# Reshaping an antibody against an HTH domain-containing protein

The target is a helix-turn-helix (HTH) domain-containing protein from Sphingobacteriaceae, possibly one domain of a longer chain.

Target sequence: MRSKINLYESLDYLISSSSTGTRKELANKFGVSERTISRYLEMMNENGAAIRYNRLKRSFCYQKPGRFIVALEFRPSI

The binder is an antibody Fv, with each chain numbered sequentially.

Starting design: VH: QVQLQQSGAELVRPGASVTLSCKASGYTFTNYNIHWVKQTPVHGLEWIGTIFPFTGKAAYNQKFKGKAILTAGKSSSTAYMELRSLTSEDSAVYYCTGFIFSEAYWGQGTLVTVSA VL: DVVMTQTPLSLPVSLGDQASISCRSSQSLLYYNNNYFLHWYLQKPGQSPNLLIYKASNRASGVPDRFSGSGSGTDFTLKISRVEAEDLGVYFCSQVLQQPFTFGGGTKLEIK

In silico complex, binder last:
């Protein structure tokens, strides 16, 4: 759970700042496969992130203003 | 052996609510989204919304905001959709679907019939 | 919204014919490199949709090689080289690049 949250948060930061590099570079940065990076980015798009790769910026970028937020939540029993 | 098994058909009265379920098996439930899709002869296939079980957060097609509420039970590996304030326009087949291991899987569908 | 337009709406064929179904999107579906987030489904009578082609040109597991997908940008085509009885049903294209996710209106492949 914690490492998944960290990867989504790190991807969000890099995407929002146009600093991801290529999918291969992301995979190397996070020590995961390119397939894993693709899975995370595709999951973010399925949730409305509207991410596309920008060749001029060499970065995946949000096409609409926004941030991708993953949060833990405490739920008390009644 | 990925499966999405949906709950059975529902016959309900106008104004009521119903909750449909979609039980997932054969993969790590929290790693993948579940999408809900409505099918009618008039409008074809319409995306209702998407739940991400890892966060418990959902995104909705604007047309279905206030109509549908998506939730997920992590321990039961089950996604739920509540349909509120039912009218005859809500009579449809409802599917859950997801992209798991780069493939799309669909539940068998749940027929909801809203009848006075 | 990304509008998905399929043609034809109905495609009558004889068994063994070639068939071709068109799907156009109102915006480019390009995601990364030559990856297009367009999928093709077949819904056989009484069944849920089944994936045939993902990302425009990749056959899903177990899909016969008589099915092929092609296209780029906004124009996509599904081809069936030799129609069999098991291929009859309604074909849908869909995009999952940006919300709201949208489907084509369907193409009914049926016997003449």
């Amino acid at each position: 759970m914690r490492s998944k949250i960290n990867l989504y948060e790190s991807l969000d930061y890099l995407i929002s700042s146009s600093s991801t590099g290529t999918r291969k570079e992301l995979a190397n940065k996070f020590g995961v496969s390119e397939r894993t990076i693709s899975r995370y980015l595709e999951m973010m798009n399925e949730n409305g992130a509207a991410i596309r790769y920008n060749r001029l910026k060499r970065s995946f970028c949000y096409q609409k203003p926004g941030r991708f937020i993953v949060a833990l939540e405490f739920r008390p029993s009644i | 052996q990925v499966q999405l098994q949906q709950s059975g058909a529902e016959l309900v009265r106008p104004g009521a609510s119903v909750t449909l379920s979609c039980k997932a098996s054969g993969y790590t439930f929290t790693n993948y989204n579940i999408h809900w899709v409505k099918q009618t002869p008039v409008h074809g296939l319409e995306w209702i919304g998407t739940i991400f079980p890892f966060t418990g957060k959902a995104a909705y097609n604007q047309k279905f905001k206030g109509k549908a509420i998506l939730t997920a039970g992590k321990s039961s590996s089950t996604a739920y959709m509540e349909l509120r304030s039912l009218t005859s326009e809500d009579s449809a087949v409802y599917y859950c679907t997801g992209f798991i291991f780069s493939e799309a899987y669909w539940g068998q569908g749940t027929l909801v019939t809203v009848s006075a | 919204d990304v509008v998905m337009t399929q043609t034809p709406l109905s495609l009558p064929v004889s068994l063994g014919d070639q068939a071709s179904i068109s799907c156009r999107s109102s915006q480019s579906l390009l995601y990364y490199n030559n990856n297009y987030f367009l999928h093709w489904y077949l819904q056989k009578p009484g069944q849920s949709p089944n994936l045939l082609i993902y990302k425009a040109s990749n056959r899903a597991s177990g899909v016969p090689d008589r099915f092929s997908g092609s296209g780029s940008g906004t124009d996509f085509t599904l081809k069936i080289s030799r129609v069999e009885a098991e291929d009859l049903g309604v074909y849908f294209c869909s995009q999952v690049l940006q919300q709201p996710f949208t489907f084509g209106g369907g193409t009914k492949l049926e016997i003449k």

The site spans helical target residues, including K4, Y8, R39, E42, M43 and E46, and a strand carrying I51, R52 and Y53. All structures and effects on binding here are computed, with no experiment behind them.

Each round tests replacements in the parent, the best design so far, and only a predicted improvement carries forward.

## Round 1

Q: Light-chain Y32, in CDR-L1, rests against target R23, Y53 and F60. Is Y32→F tolerated without loss of predicted affinity?

A: No, predicted affinity drops, and the variant has no reliable pose. Only a hydroxyl is removed, so that group may matter, although the starting contacts do not show why.

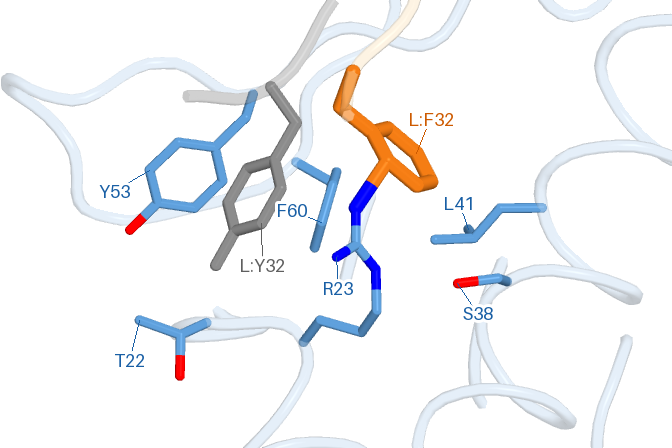
Light-chain Y32→F near target R23, Y53 and F60, with the old side chain gray, the new one orange and target residues blue. Here and below, any dashes link polar atoms that lie close in one sampled model; the description keeps to bonds found in a majority of the models.

## Round 2

Q: Heavy-chain T30 grazes target K4, and heavy-chain F54 covers M1, K4, I5 and V70. Light-chain Y31 touches target I51 and F60 and pairs backbones with Y53. True or false: with T30→S, F54→W and Y31→N, predicted binding falls short of the parent's.

A: True, it is predicted to bind less well, and its placement is uncertain. Tryptophan may crowd its patch, or asparagine may leave nonpolar surface bare; the effects cannot be separated.

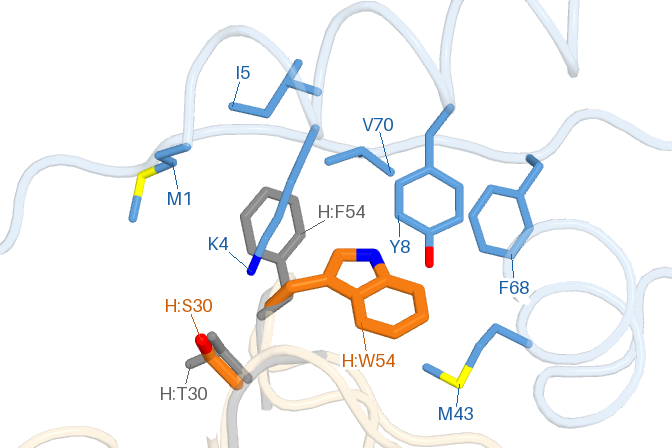
Heavy-chain F54→W and T30→S, overlaid on the parent's pose near target M1, K4, I5 and V70.

## Round 3

Q: Heavy-chain N33 hydrogen-bonds to target E46, N47 and the M43 backbone, while heavy-chain T55 touches V70. Would you expect N33→K with T55→I to help engagement?

A: No, the pair should hinder it, and no clear pose emerges. Lysine complements E46 in charge but may be too long for asparagine's bonding network. Isoleucine could also contribute.

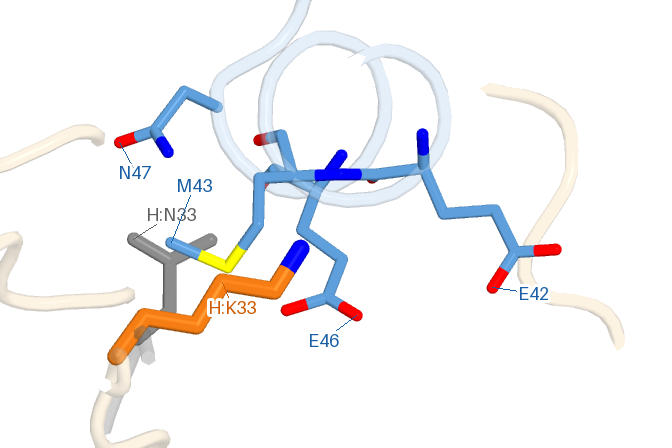
Heavy-chain N33→K, overlaid on the parent's pose near target M43, E46 and N47.

## Round 4

Q: Heavy-chain N31 hydrogen-bonds to target K4. Light-chain Q99 lies against target G48 and bonds to the E46 backbone. True or false: N31→D with Q99→E makes a weaker predicted binder.

A: True, it is modelled as weaker, with no dependable pose. Aspartate should suit K4, so suspicion falls on glutamate, whose side chain cannot donate a hydrogen bond and brings negative charge near E46.

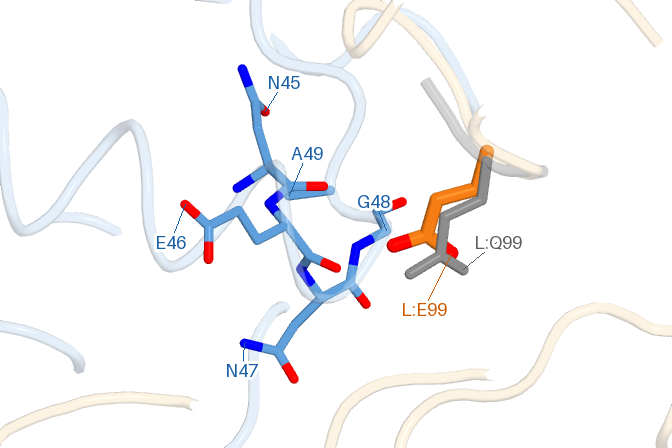
Light-chain Q99→E, overlaid on the parent's pose near target E46 and G48.

## Round 5

Q: Heavy-chain F101, in CDR-H3, has no lasting target contact, and light-chain L30 brushes target R52. Determine whether predicted binding rises after F101→P and L30→Y.

A: Yes, it rises in the model, making this the parent. Y30 packs against and hydrogen-bonds to target R55. The backbones of heavy-chain P101 and F99 bond to target R39, though heavy-chain N33 loses its bond to M43. Proline may stiffen the loop while tyrosine extends the interface, but neither is tested alone.

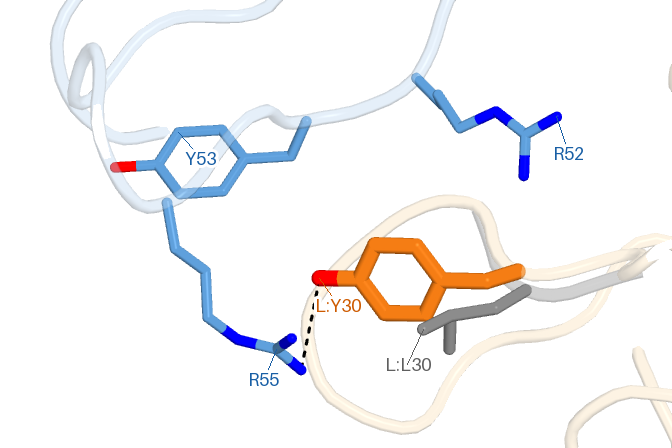
Light-chain L30→Y near target R52, Y53 and R55.

## Round 6

Q: Heavy-chain F52, in CDR-H2, sits against target Y8 and M43, and light-chain Q99 still bonds to the E46 backbone. Is predicted binding preserved, improved or reduced following F52→W and Q99→E?

A: Sharply reduced in the prediction, with the pose unresolved. Q99→E again accompanies a loss, which fits repulsion from target E46, but this round cannot clear the tryptophan.

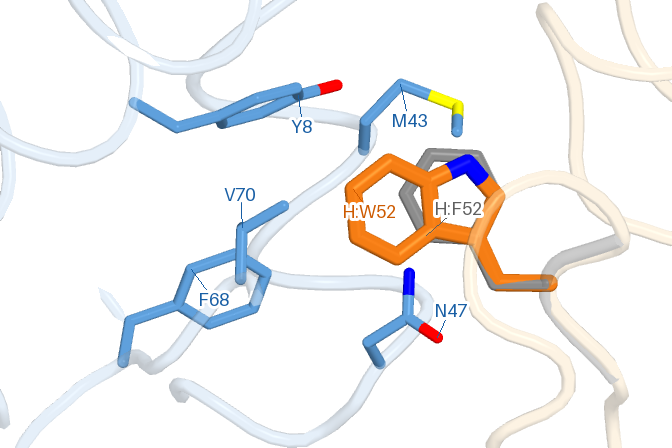
Heavy-chain F52→W, overlaid on the parent's pose near target Y8, M43 and V70.

## Round 7

Q: Light-chain Y30 holds target R55. Light-chain Y32 touches target R23, Y53 and F60, and in this parent bonds to the R23 backbone. Are Y30→V and Y32→S tolerated without loss of predicted affinity?

A: No, computed affinity falls steeply, and the binder cannot be placed reliably. Two small side chains probably cannot span the surface that two rings cover.

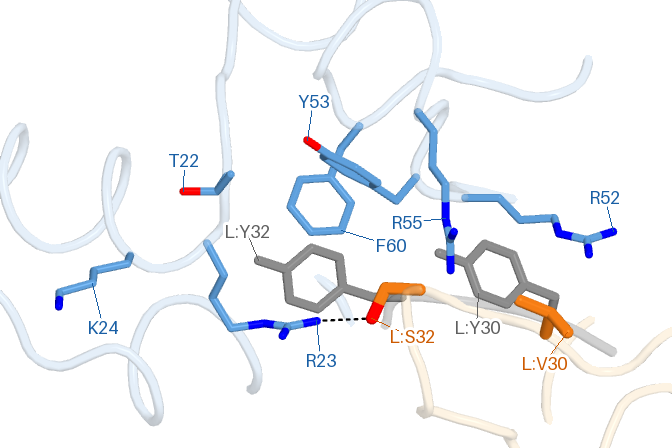
Light-chain Y30→V and Y32→S near target R23, Y53, R55 and F60.

## Round 8

Q: Light-chain Y30 offers target R55 both a ring and a hydrogen bond. True or false: with Y30→W, predicted binding falls short of the parent's.

A: False; it is predicted to bind about as well, so Y30 stays. Tryptophan lies against target Y53 and R55 without the hydrogen bond, and both CDR-H3 backbone bonds to R39 disappear. Added ring surface may compensate.

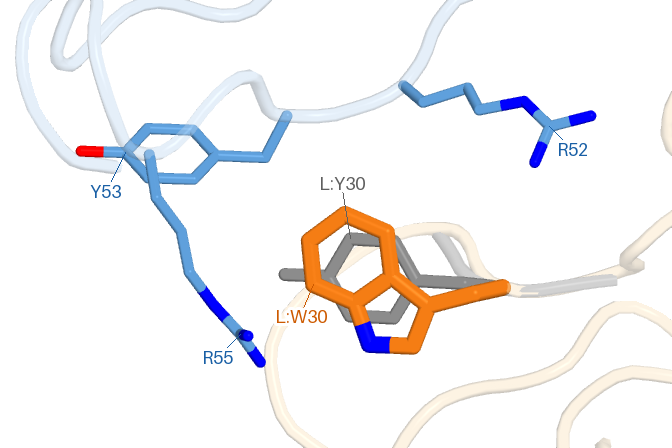
Light-chain Y30→W near target Y53 and R55.

## Round 9

Q: Heavy-chain Y32 leans on target R39, and light-chain Y30 on R55. Would you expect Y32→I with Y30→Q to help engagement?

A: No, they should hinder it, and the pose becomes uncertain. Each replacement takes an aromatic ring away from an arginine, whose flat, charged tip stacks well on rings. Either could explain the loss.

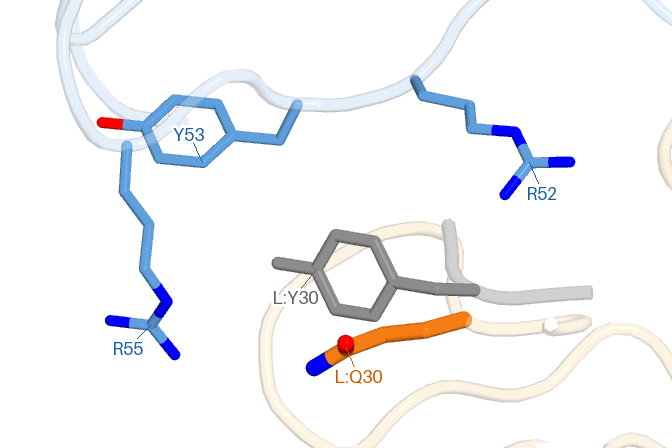
Light-chain Y30→Q near target R52, Y53 and R55.

## Round 10

Q: Heavy-chain F52 covers target Y8 and M43. True or false: F52→D makes a weaker predicted binder.

A: True, it becomes far weaker in the model and has no trustworthy pose. A short, charged side chain likely leaves this hydrophobic patch unfilled and is costly to bury.

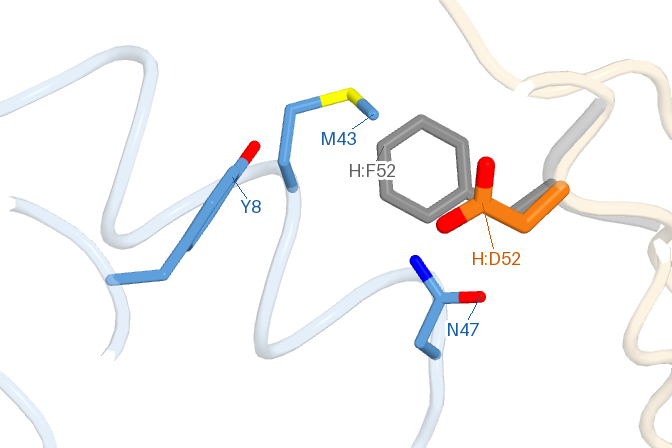
Heavy-chain F52→D, overlaid on the parent's pose near target Y8, M43 and N47.

## Round 11

Q: Heavy-chain F99 and P101 bond through their backbones to target R39, F99 also touches E46, and light-chain Y30 holds R55. Determine whether predicted binding rises after F99→Y, P101→F and Y30→L.

A: No, it falls in the model. Both R39 bonds vanish, Y99 only skims target E46, and L30 gives up R55 for a faint touch on R52. Undoing round 5 plausibly explains this, though F99→Y may contribute.

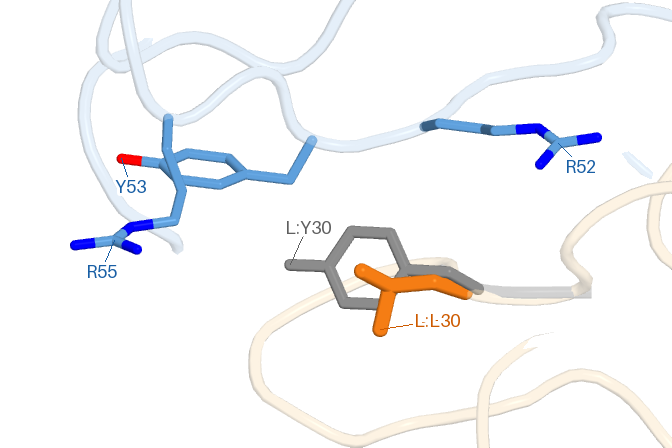
Light-chain Y30→L near target R52, Y53 and R55.

## Round 12

Q: Light-chain F37, in CDR-L1, presses on target E42 and N45. Is predicted binding preserved, improved or reduced following F37→L?

A: Improved in the prediction, and this becomes the parent. Leucine merely grazes target N45, and light-chain Y30 gains contact with Y53. The CDR-H3 bonds to R39 drop out, as does light-chain Y31's contact with F60. The smaller side chain may relieve crowding, but the contacts do not explain the gain.

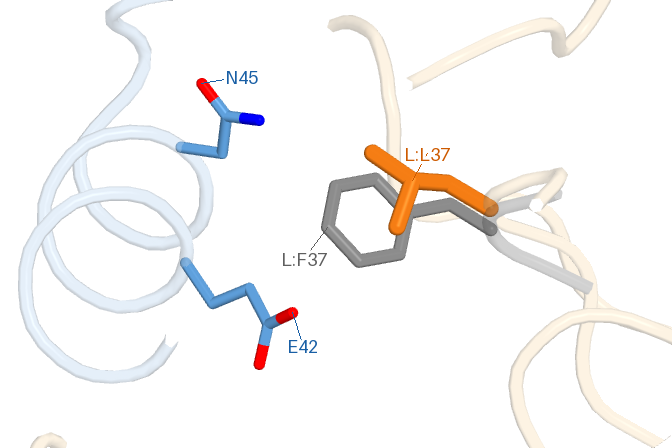
Light-chain F37→L near target E42 and N45.

## Round 13

Q: Heavy-chain S102, in CDR-H3, scarcely reaches target R35. Is S102→F tolerated without loss of predicted affinity?

A: Yes, and predicted affinity even improves, so F102 is kept. The ring lies along the target helix against R35, S38, R39 and E42, while light-chain Y31 gains a hydrogen bond to E42 and leaves R52. Phenylalanine probably covers surface that serine is too small to use.

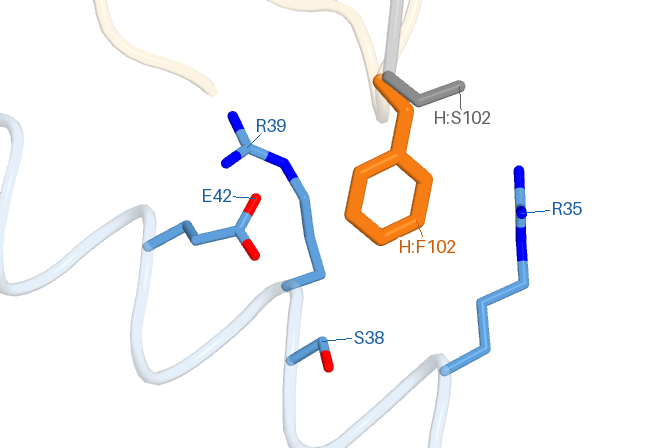
Heavy-chain S102→F near target R35, S38, R39 and E42.

## Round 14

Q: Heavy-chain F52 now touches target M43 and N47. True or false: with F52→W, predicted binding falls short of the parent's.

A: False; it is predicted to bind better and becomes the parent. Tryptophan reaches target Y8, M43, F68 and V70, apparently filling the hydrophobic patch more completely. This points toward light-chain Q99→E as the problem in round 6, although the parent has changed since then.

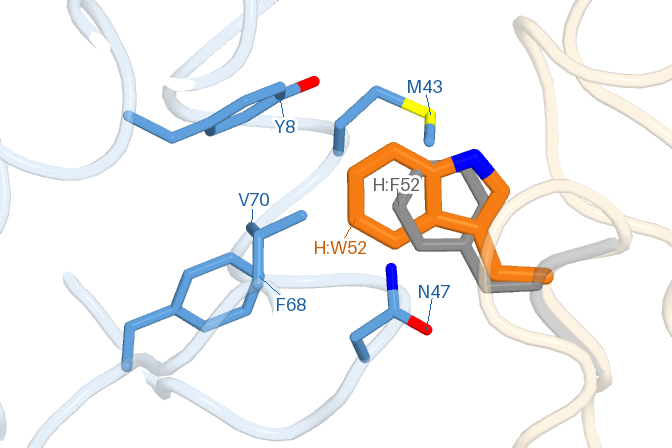
Heavy-chain F52→W near target Y8, M43, F68 and V70.

## Round 15

Q: Light-chain F101, in CDR-L3, rests on target E46. Would you expect F101→L to help engagement?

A: No, modelled engagement seems unaffected, and F101 stays. Leucine makes no persistent target contact. Light-chain L37 and Q98 pick up target E42 and A50, respectively, while CDR-H3 loses some packing, so the shifts may cancel.

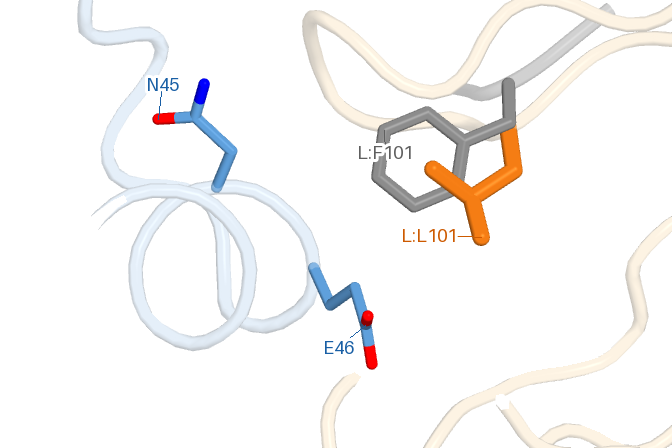
Light-chain F101→L near target N45 and E46.

## Round 16

Q: Heavy-chain H35 hydrogen-bonds to target E46, which light-chain F101 also touches. Light-chain Y32 bonds to the target R23 backbone and packs against R23, Y53 and F60. True or false: H35→E, Y32→F and F101→S together make a weaker predicted binder.

A: True, it is modelled as much weaker, with no settled pose. Glutamate likely repels E46, and Y32→F is already unfavorable alone in round 1. Serine's share is unknown.

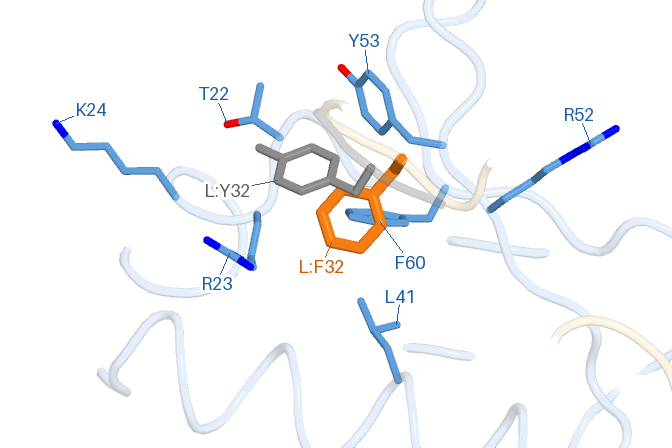
Light-chain Y32→F, overlaid on the parent's pose near target R23, Y53 and F60.

## Round 17

Q: Heavy-chain N31, in CDR-H1, hydrogen-bonds to target K4. Determine whether predicted binding rises after N31→D.

A: No, it stays about flat in the model, and the parent stands. Aspartate forms a salt bridge with K4, but the cost of shedding water may offset the attraction. This result also casts suspicion on light-chain Q99→E in round 4.

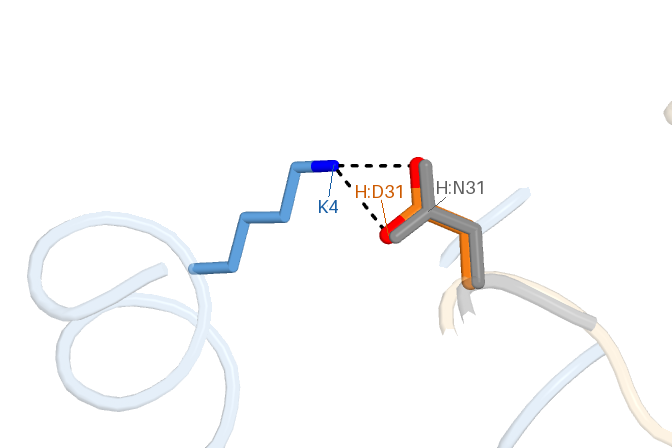
Heavy-chain N31→D near target K4.

## Round 18

Q: Heavy-chain N31 bonds to target K4, and heavy-chain G56 has no regular target contact. Light-chain Y31 touches target E42 and pairs backbones with Y53. Is predicted binding preserved, improved or reduced following N31→D, G56→E and Y31→F?

A: Improved in the prediction, and all three are kept. D31 packs against target K4 and forms the salt bridge, while E56 makes no stable contact. F31 retains the backbone pairing and touches target L41, E42 and I51, though CDR-H3 loses some packing. Since N31→D alone changes little, a better nonpolar fit by F31 is plausible, but unproven.

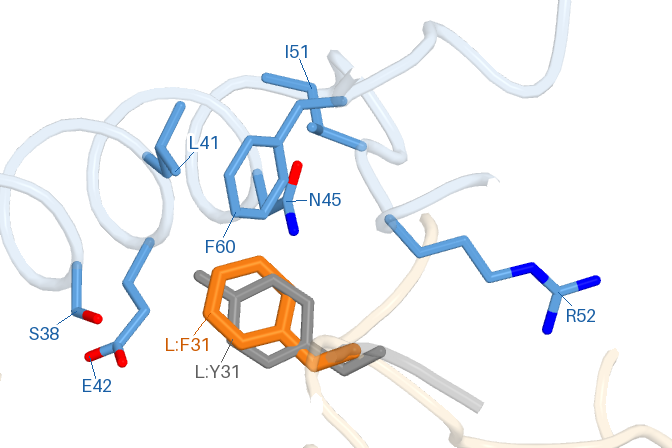
Light-chain Y31→F near target L41, E42 and I51.

## The resulting design

Round 18 gives the best design overall, predicted to bind far better than the start, with a confidently modelled interface. It carries heavy-chain N31→D, F52→W, G56→E, F101→P and S102→F, and light-chain L30→Y, Y31→F and F37→L.

Final design: VH: QVQLQQSGAELVRPGASVTLSCKASGYTFTDYNIHWVKQTPVHGLEWIGTIWPFTEKAAYNQKFKGKAILTAGKSSSTAYMELRSLTSEDSAVYYCTGFIPFEAYWGQGTLVTVSA VL: DVVMTQTPLSLPVSLGDQASISCRSSQSLYFYNNNYLLHWYLQKPGQSPNLLIYKASNRASGVPDRFSGSGSGTDFTLKISRVEAEDLGVYFCSQVLQQPFTFGGGTKLEIK

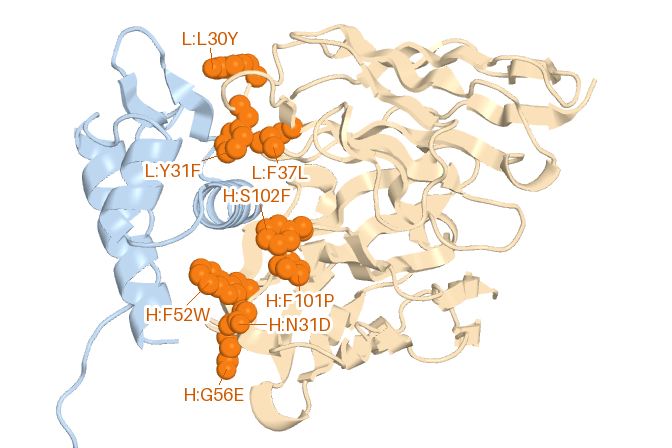
The whole final complex, with the target pale blue, the binder pale orange and side chains that differ from the start as orange spheres.

## What this target wants

The predictions favor large aromatics on the heavy chain: tryptophan at 52 against target Y8, M43, F68 and V70, and phenylalanine at 102 against R35 and R39. Each helps as a single replacement. Heavy-chain F54 covers target M1, I5 and V70, and the backbones of F99 and P101 bond to R39 in the final model.

On the light chain, they favor tyrosine or tryptophan at 30 near target Y53, and tyrosine, hydroxyl included, at 32 against R23, Y53 and F60. Position 31 pairs backbones with Y53, and its phenylalanine appears to suit L41 and I51. At 37, leucine is preferred to phenylalanine.

Around target E46, the favored designs keep the hydrogen-bonding heavy-chain N33 and H35 and light-chain Q99, while light-chain K55 forms a salt bridge with E42. Target K4 accepts either asparagine or aspartate at heavy-chain 31.

The predictions argue against aspartate at heavy-chain 52 and, on evidence from combined replacements only, against acidic residues facing target E46 or the loss of rings in light-chain positions 30 to 32.